User: The target is a DUF5655 domain-containing protein from Taibaiella, possibly just one domain of it.

Target sequence: MQNNVTDTALIDAFKAGKSSHSLALFDHLLNICGSIGGTRLYPTKTMIGIGKGDKATVWITQIGKNFVHIVLPFSQAYTDNLCFQKIAQVPGQLQYNHHLRIFNNADLNEEIRHFLRLALDTTPASG

Starting minibinder sequence: MDLVEDLEREAEKVTMNDDQREFFDDIIEDMKELQEQLATGSSSDSPEMLRIMIYVKYSVLSWLLEELQ

Computed backbone of the complex, before any changes:
């Protein structure tokens, strides 16, 4: 879901020059997040956010050679779930970045979809 | 804490190919811009959103450097 012409340019730049395999993964991920409902894209120069309202809580940080890299910034670490390739606490902060690399559509399984919904349904903290 | 200085210091310890260097440098430039926006209040994004963006980018680059060591 896009908000304006500037957003389109940012998304196009993020996708430029990427392999057809990785772009298909990116599109599949966007379709999954869109199916949760009420979501919008939050594109920036170097990554694409996805969220509800004015906050983005799912971050696509890289379209790689044969993968898409996703970061879910939660306020707690979900260490009982092996789906995350890395969980990294930002030094001195209550932000735990949960890293996922998706190489095939099948990698976006029920467990990952659960965490995408969890991230997208999180109420943004007032700032 | 200066997250960019930390990443640049760690980057001196690894060898990056051209694609990795470009990826690293682009994200570093973006992080510096976001840090400036946070410090000056010049962004339409909230301080909370700016911090999340900075922290996500830090984490991505930190992991890249770990994989290269």
């Amino acid at each position: 879901m896009q908000n304006n012409v500037t957003d389109t340019a940012l998304i196009d730049a993020f996708k430029a020059g990427k392999s057809s395999h990785s772009l298909a993964l990116f599109d599949h991920l966007l379709n999954i997040c869109g199916s949760i409902g009420g979501t919008r894209l939050y594109p920036t120069k170097t990554m694409i956010g996805i969220g509800k309202g004015d906050k983005a809580t799912v971050w696509i940080t890289q379209i790689g050679k044969n993968f898409v890299h996703i970061v879910l910034p939660f306020s707690q670490a979900y260490t009982d779930n092996l789906c995350f390739q890395k969980i990294a606490q930002v030094p001195g902060q209550l932000q735990y970045n949960h890293h996922l690399r998706i190489f095939n559509n099948a990698d976006l399984n029920e467990e990952i979809r659960h965490f995408l919904r969890l991230a997208l349904d999180t109420t943004p903290a007032s700032g | 804490m200066d997250l960019v200085e930390d990443l640049e210091r760690e980057a001196e310890k690894v060898t990056m190919n051209d694609d990795q260097r470009e990826f690293f440098d682009d994200i570093i430039e973006d992080m510096k811009e976001l840090q400036e926006q946070l410090a000056t209040g010049s962004s339409s994004d909230s301080p909370e959103m700016l911090r999340i963006m900075i922290y996500v980018k830090y984490s991505v680059l930190s992991w890249l450097l770990e994989e290269l060591q």

Every structure and binding effect discussed here is a computational prediction, not a measurement.

The first design makes I52F and E66R in the binder's third helix, where I52 rests on target W59 and E66 forms a salt bridge with target K86. How does it rank against the starting incumbent?

Expert: The incumbent is predicted to bind far more strongly. The variant has no reliable bound structure. Arginine may repel K86, or phenylalanine may crowd W59, but the two effects cannot be separated.

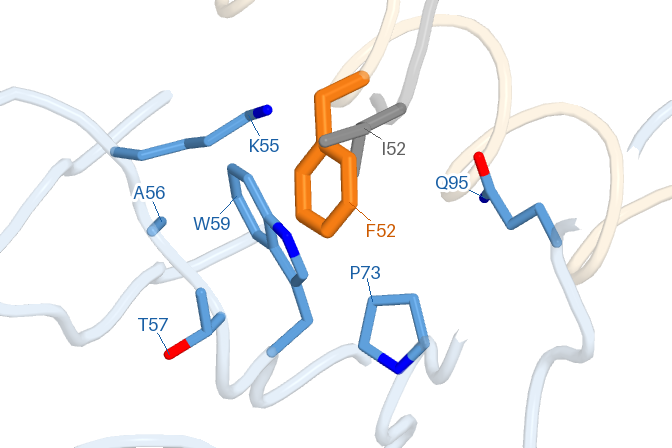
I52F near target W59 and P73, with the old side chain gray, the new one orange and target residues blue. The close-ups each come from a single predicted structure, whose polar contacts are dashed; the text follows the consensus of the predictions, so the two can differ.

User: Next are E48A and S59L. Binder E48 pairs with target K55, while binder S59 lies against target N97 and hydrogen-bonds to H99. Is predicted binding stronger or weaker?

Expert: Much weaker. A48 makes no lasting contact. L59 reaches target A88, V90 and N97 but cannot hydrogen-bond to H99. Binder Y55 also loses its backbone bond to N97, and binder M1 and Y58 leave target P91, suggesting that leucine's bulk displaces its neighbors.

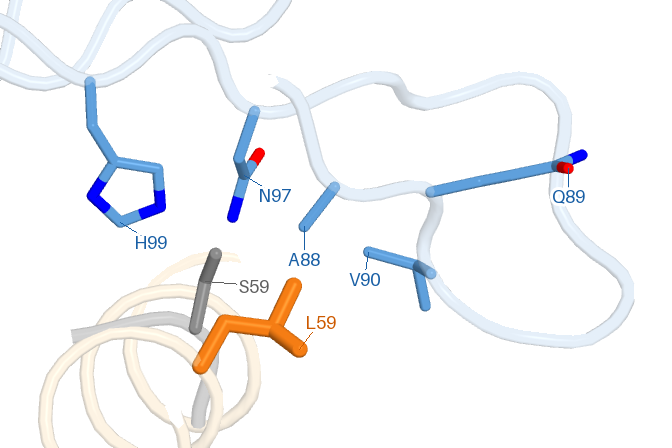
S59L beside target A88, V90, N97 and H99.

User: Binder V60 sits against target T61. Is modelled binding tighter or looser after V60T?

Expert: Looser. T60 only grazes target T61, V71 and H99. Threonine is about valine's size but replaces a methyl with a hydroxyl, so this spot probably prefers a nonpolar group.

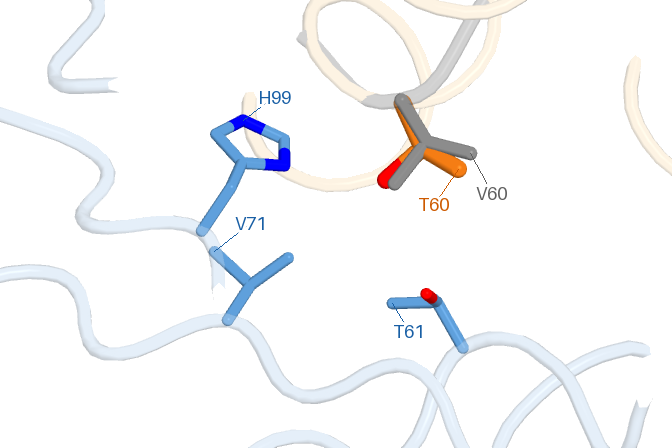
V60T among target T61, V71 and H99.

User: Now rank E48H with M49K against the incumbent. Binder E48 has its salt bridge to target K55, and M49 nestles among target Y42, K55, A56 and W59.

Expert: The incumbent is predicted to be stronger. H48 hardly reaches K55, and K49 keeps only a glancing contact with Y42. A charged lysine plausibly suits this largely hydrophobic patch less than methionine, though the lost salt bridge could also contribute.

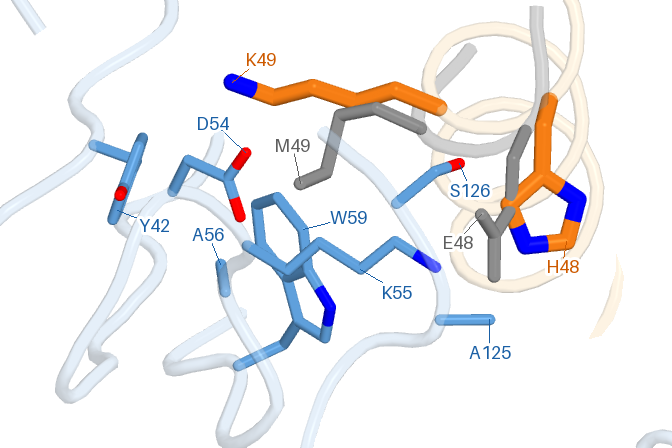
M49K and E48H near target Y42, K55, A56 and W59.

User: What about M1F with Y55F? Binder M1 touches target P91. Binder Y55 lies on target V90, Q93 and Q95, with a backbone hydrogen bond to N97. Stronger or weaker?

Expert: Neither; the predictions are about equal. F55 keeps all of tyrosine's contacts, while F1 finds no stable partner. The hydroxyl and the N-terminal contact both seem dispensable.

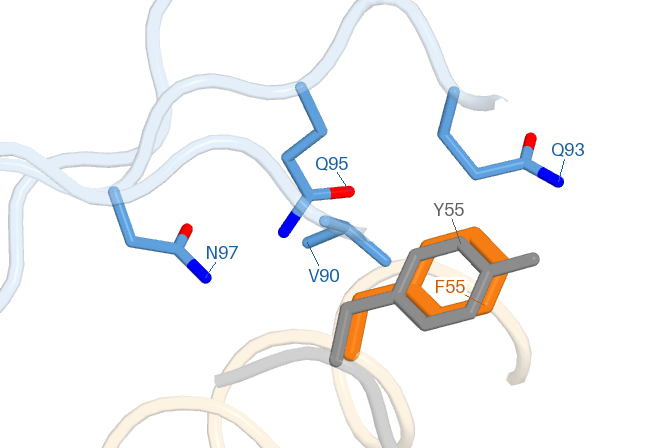
Y55F beside target V90, Q93, Q95 and N97.

User: S59F alone replaces the binder serine that meets target N97 and H99. Tighter or looser?

Expert: Far looser in the prediction, with no dependable binding pose. Together with the leucine design, this suggests that the position needs a small side chain, ideally one that can hydrogen-bond to H99.

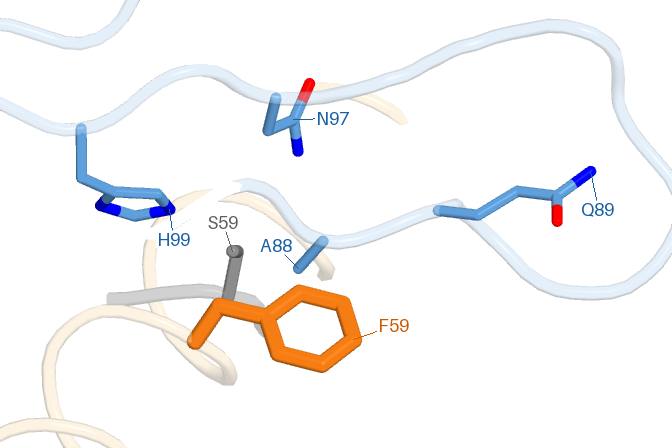
S59F near target A88, N97 and H99.

User: I52E puts a charge where the binder's isoleucine meets target W59. Which is expected to bind more strongly, variant or incumbent?

Expert: They look equivalent. E52 lies against target W59 and P73, presumably using its methylene groups, so a hydrophobic residue seems optional here. Binder E48 loses its salt bridge to target K55 without an evident net cost.

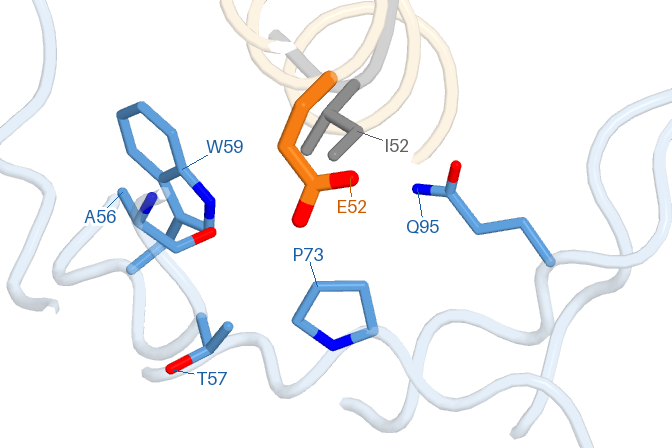
I52E beside target W59 and P73.

User: Take D45Y with Y55W. D45, in a binder loop, has no consistent target contact, while Y55 covers target V90, Q93 and Q95 and bonds to N97. Is predicted binding stronger or weaker?

Expert: About equal. Y45 leans on target Y42. W55 covers target V90 and P91 and keeps the backbone bond. Binder V60 gains target M47, but binder M1 and Y58 lose P91, so the larger rings may simply trade one contact for another.

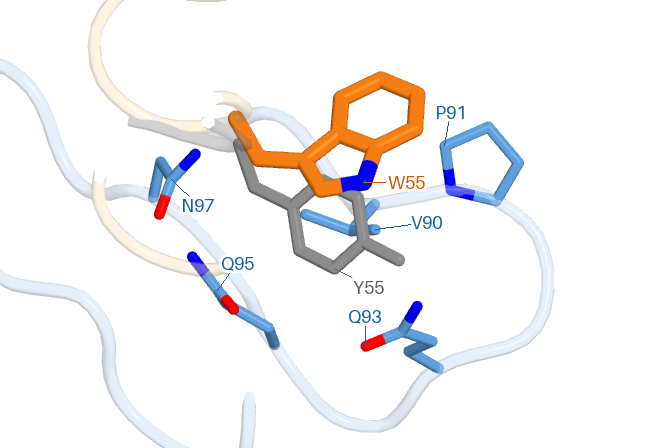
Y55W near target V90, P91 and N97.

User: D30, in the binder's second helix, touches and hydrogen-bonds to target T46. Tighter or looser after D30H?

Expert: Tighter, by prediction, and this design becomes the incumbent. H30 keeps the bond to T46 and also settles against target K45. Its ring probably covers more of this target loop while still offering a polar partner. The gain comes despite binder E48 losing its salt bridge to target K55.

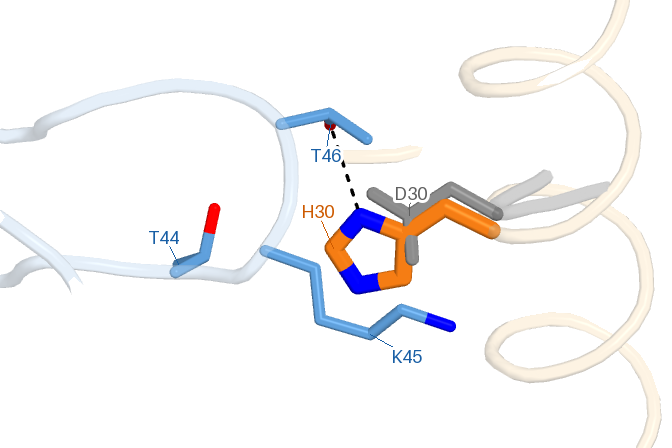
D30H against target T44, K45 and T46.

User: On that background, rank E33Q with V60T. Binder E33 forms a salt bridge with target K45, and V60 contacts target T61.

Expert: The incumbent is predicted to bind far more strongly. Q33 holds K45 with only a neutral hydrogen bond, and T60 again just brushes target T61, V71 and H99. V60T alone cost less in the starting binder, hinting that the charge pair matters too, although E33Q is not isolated.

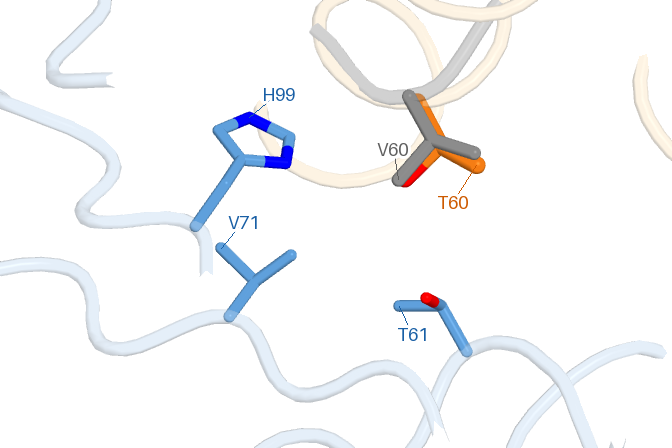
V60T near target T61, V71 and H99.

User: D45I changes the binder loop residue that has no settled partner. Stronger or weaker?

Expert: Neither, as modelled. I45 also stays clear of the target, so its hydrophobic surface likely goes unused. Binder E48, V56 and S59 pick up contacts with target K55, P73 and N97, respectively, without a net benefit.

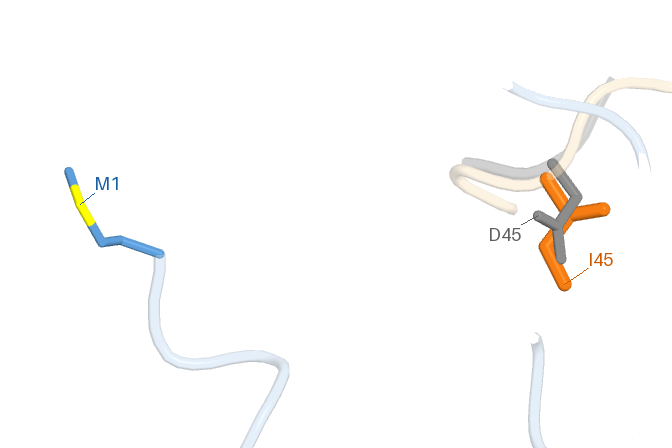
D45I with the target's M1.

User: In the incumbent, neither binder M1 nor E48 holds a persistent target contact. Is predicted binding tighter or looser after M1G and E48N?

Expert: Neither, really. G1 and N48 stay unengaged, which fits both positions being peripheral. Binder S59 gains a hydrogen bond to target N97, while binder W63 loses touch with target R101.

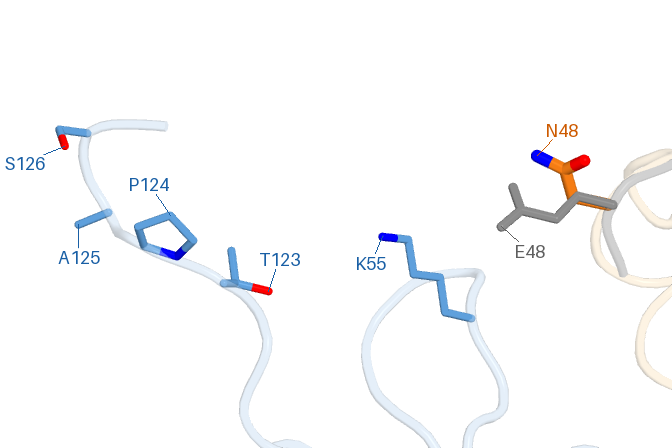
E48N near target K55 and P124.

User: How does I27H with E66W rank against the incumbent? Binder I27 rests on target T46, and E66 pairs with target K86.

Expert: They are predicted to be equivalent. H27 still rests on T46, but W66 scarcely meets K86, and binder E67 loses its salt bridge to target R101. Binder E48 and S59 gain bonds to target K55 and N97. Either these compensate, or the salt bridges at the helix end contribute little.

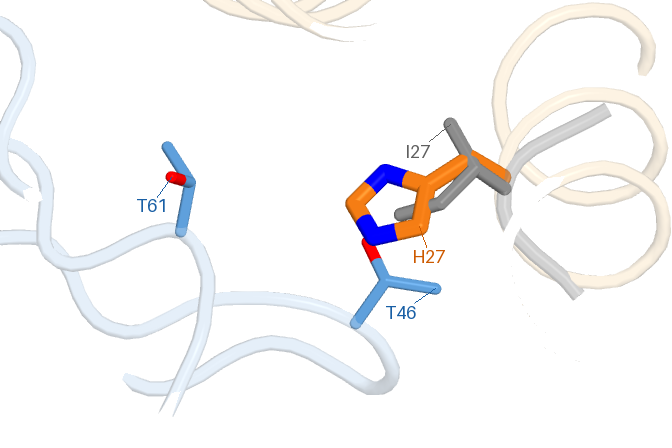
I27H near target T46 and T61.

User: Now D45Y comes alone, replacing the binder's unengaged loop aspartate. Stronger or weaker?

Expert: About equal in the prediction. Y45 skims target Y42, P43 and T44, and binder M49 loses contact with target K55. As with isoleucine, this position seems too peripheral to reward extra bulk.

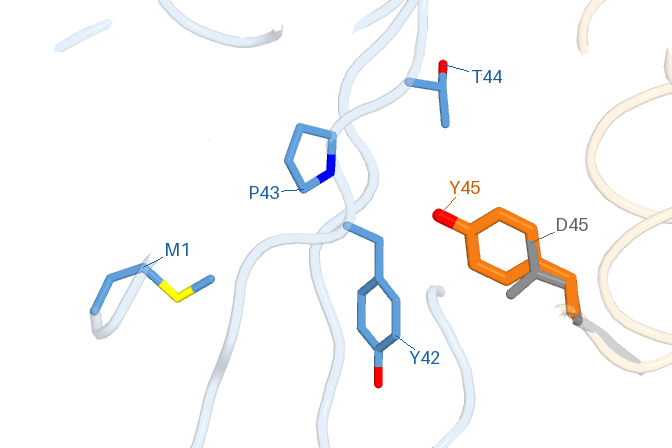
D45Y near target Y42, P43 and T44.

User: Consider Y55G with W63Y. Binder Y55 lies across target V90, Q93 and Q95 and bonds to N97. Binder W63 touches target H69, Q85, K86, H99 and R101. Tighter or looser?

Expert: Modelled binding is tighter, making this the incumbent. G55 retains only the backbone bond to N97, and Y63 keeps all of tryptophan's partners except R101. Binder L3 now meets target P91, while binder I52 gains target P73 and a backbone bond to Q95. Removing the ring at 55 may let the helix sit closer, but neither mutation can be credited alone.

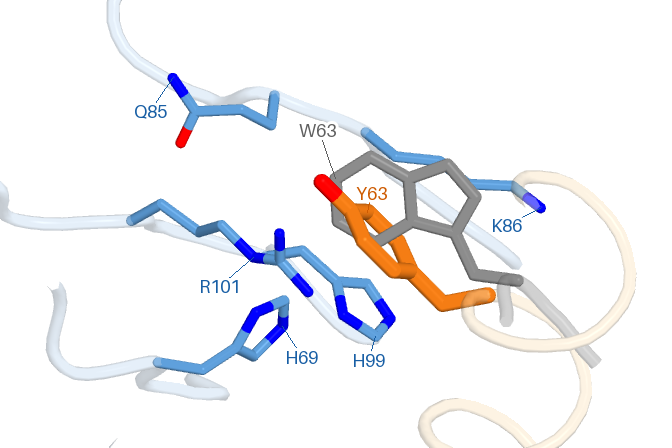
W63Y among target H69, Q85, K86, H99 and R101.

User: Rank V56N with V60D against that incumbent. Binder V56 sits among target M47, W59, V71 and P73, and V60 against target T61.

Expert: The incumbent is predicted to be far stronger. N56 keeps M47 and W59 and hydrogen-bonds to target Q95, but loses V71 and P73. D60 touches and hydrogen-bonds to T61. Binder I52 gains target W59, while binder H30 loses target K45 and its bond to T46, and binder M49 loses target A56. The new hydrogen bonds probably cannot repay the cost of burying polar groups in this hydrophobic center.

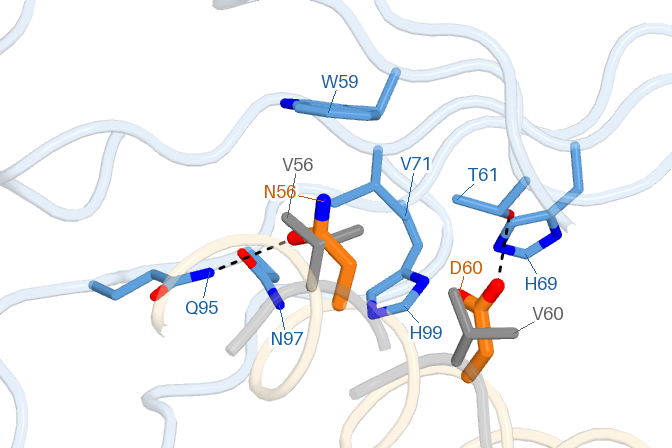
V56N and V60D near target W59, T61, V71 and Q95.

User: What about I52S with K57L? Binder I52 touches target P73 and bonds to Q95 through its backbone. Binder K57 lies on target M47 and hydrogen-bonds to T46. Stronger or weaker?

Expert: Stronger, as predicted, so both mutations join the incumbent. S52 keeps the backbone bond but leaves P73. L57 stays on M47 without the T46 bond, and binder E33 now also lies against target K45. Leucine may suit the nonpolar M47 better than lysine does, though the contacts alone don't explain the gain or show which mutation supplies it.

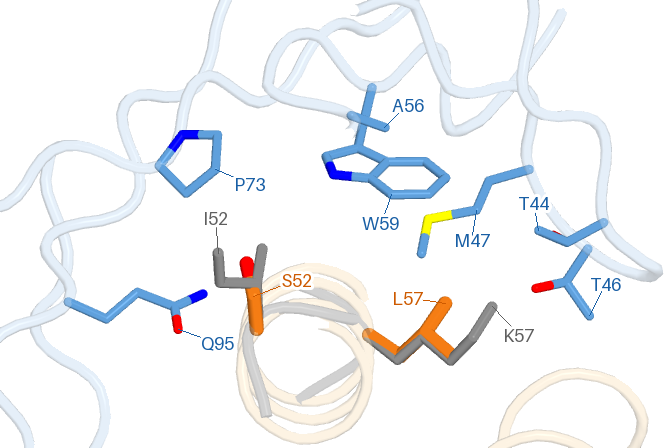
I52S and K57L near target T46, M47, P73 and Q95.

User: Which design is best overall, and what does this target want from a binder?

Expert: The best is that last incumbent, carrying D30H, I52S, Y55G, K57L and W63Y. It is predicted to bind far more strongly than the start, with a confidently modelled interface.

Final sequence: MDLVEDLEREAEKVTMNDDQREFFDDIIEHMKELQEQLATGSSSDSPEMLRSMIGVLYSVLSYLLEELQ

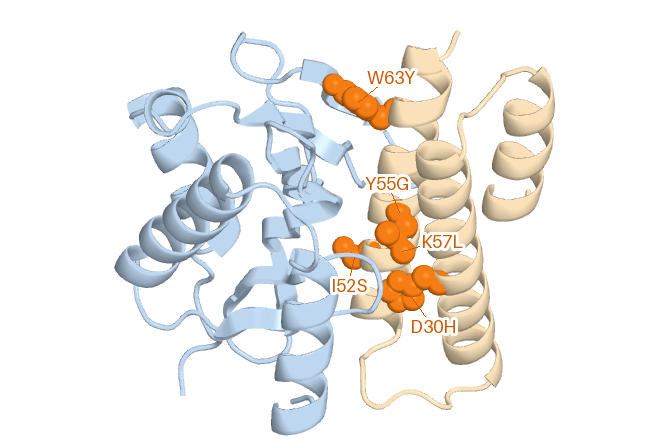
The final complex, with the target pale blue, the binder pale orange and side chains that differ from the start as orange spheres.

The predictions favor a third helix that lays nonpolar side chains across the target's strands and neighboring loop. Binder M49 and M53 cover target Y42 and W59, V56 sits among target M47, W59, V71 and P73, and V60 meets target T61. Binder position 59 favors a small, polar serine bonding to target N97 and H99.

Small residues at binder 52 and 55 preserve backbone bonds to target Q95 and N97. They are favored in combination with leucine at 57, against target M47, and tyrosine at 63, near target H69 and H99.

On the binder's second helix, the predictions favor histidine at 30 for target K45 and T46, and probably a negative charge at 33 for K45. Binder positions 1, 45 and 48 appear tolerant, and the salt bridge from 66 looks optional.

The clearest things to avoid are bulk at binder 59 and polarity at 60. Lysine at 49, asparagine at 56 and the pairing of phenylalanine at 52 with arginine at 66 are also disfavored, though each comes from a design with two mutations.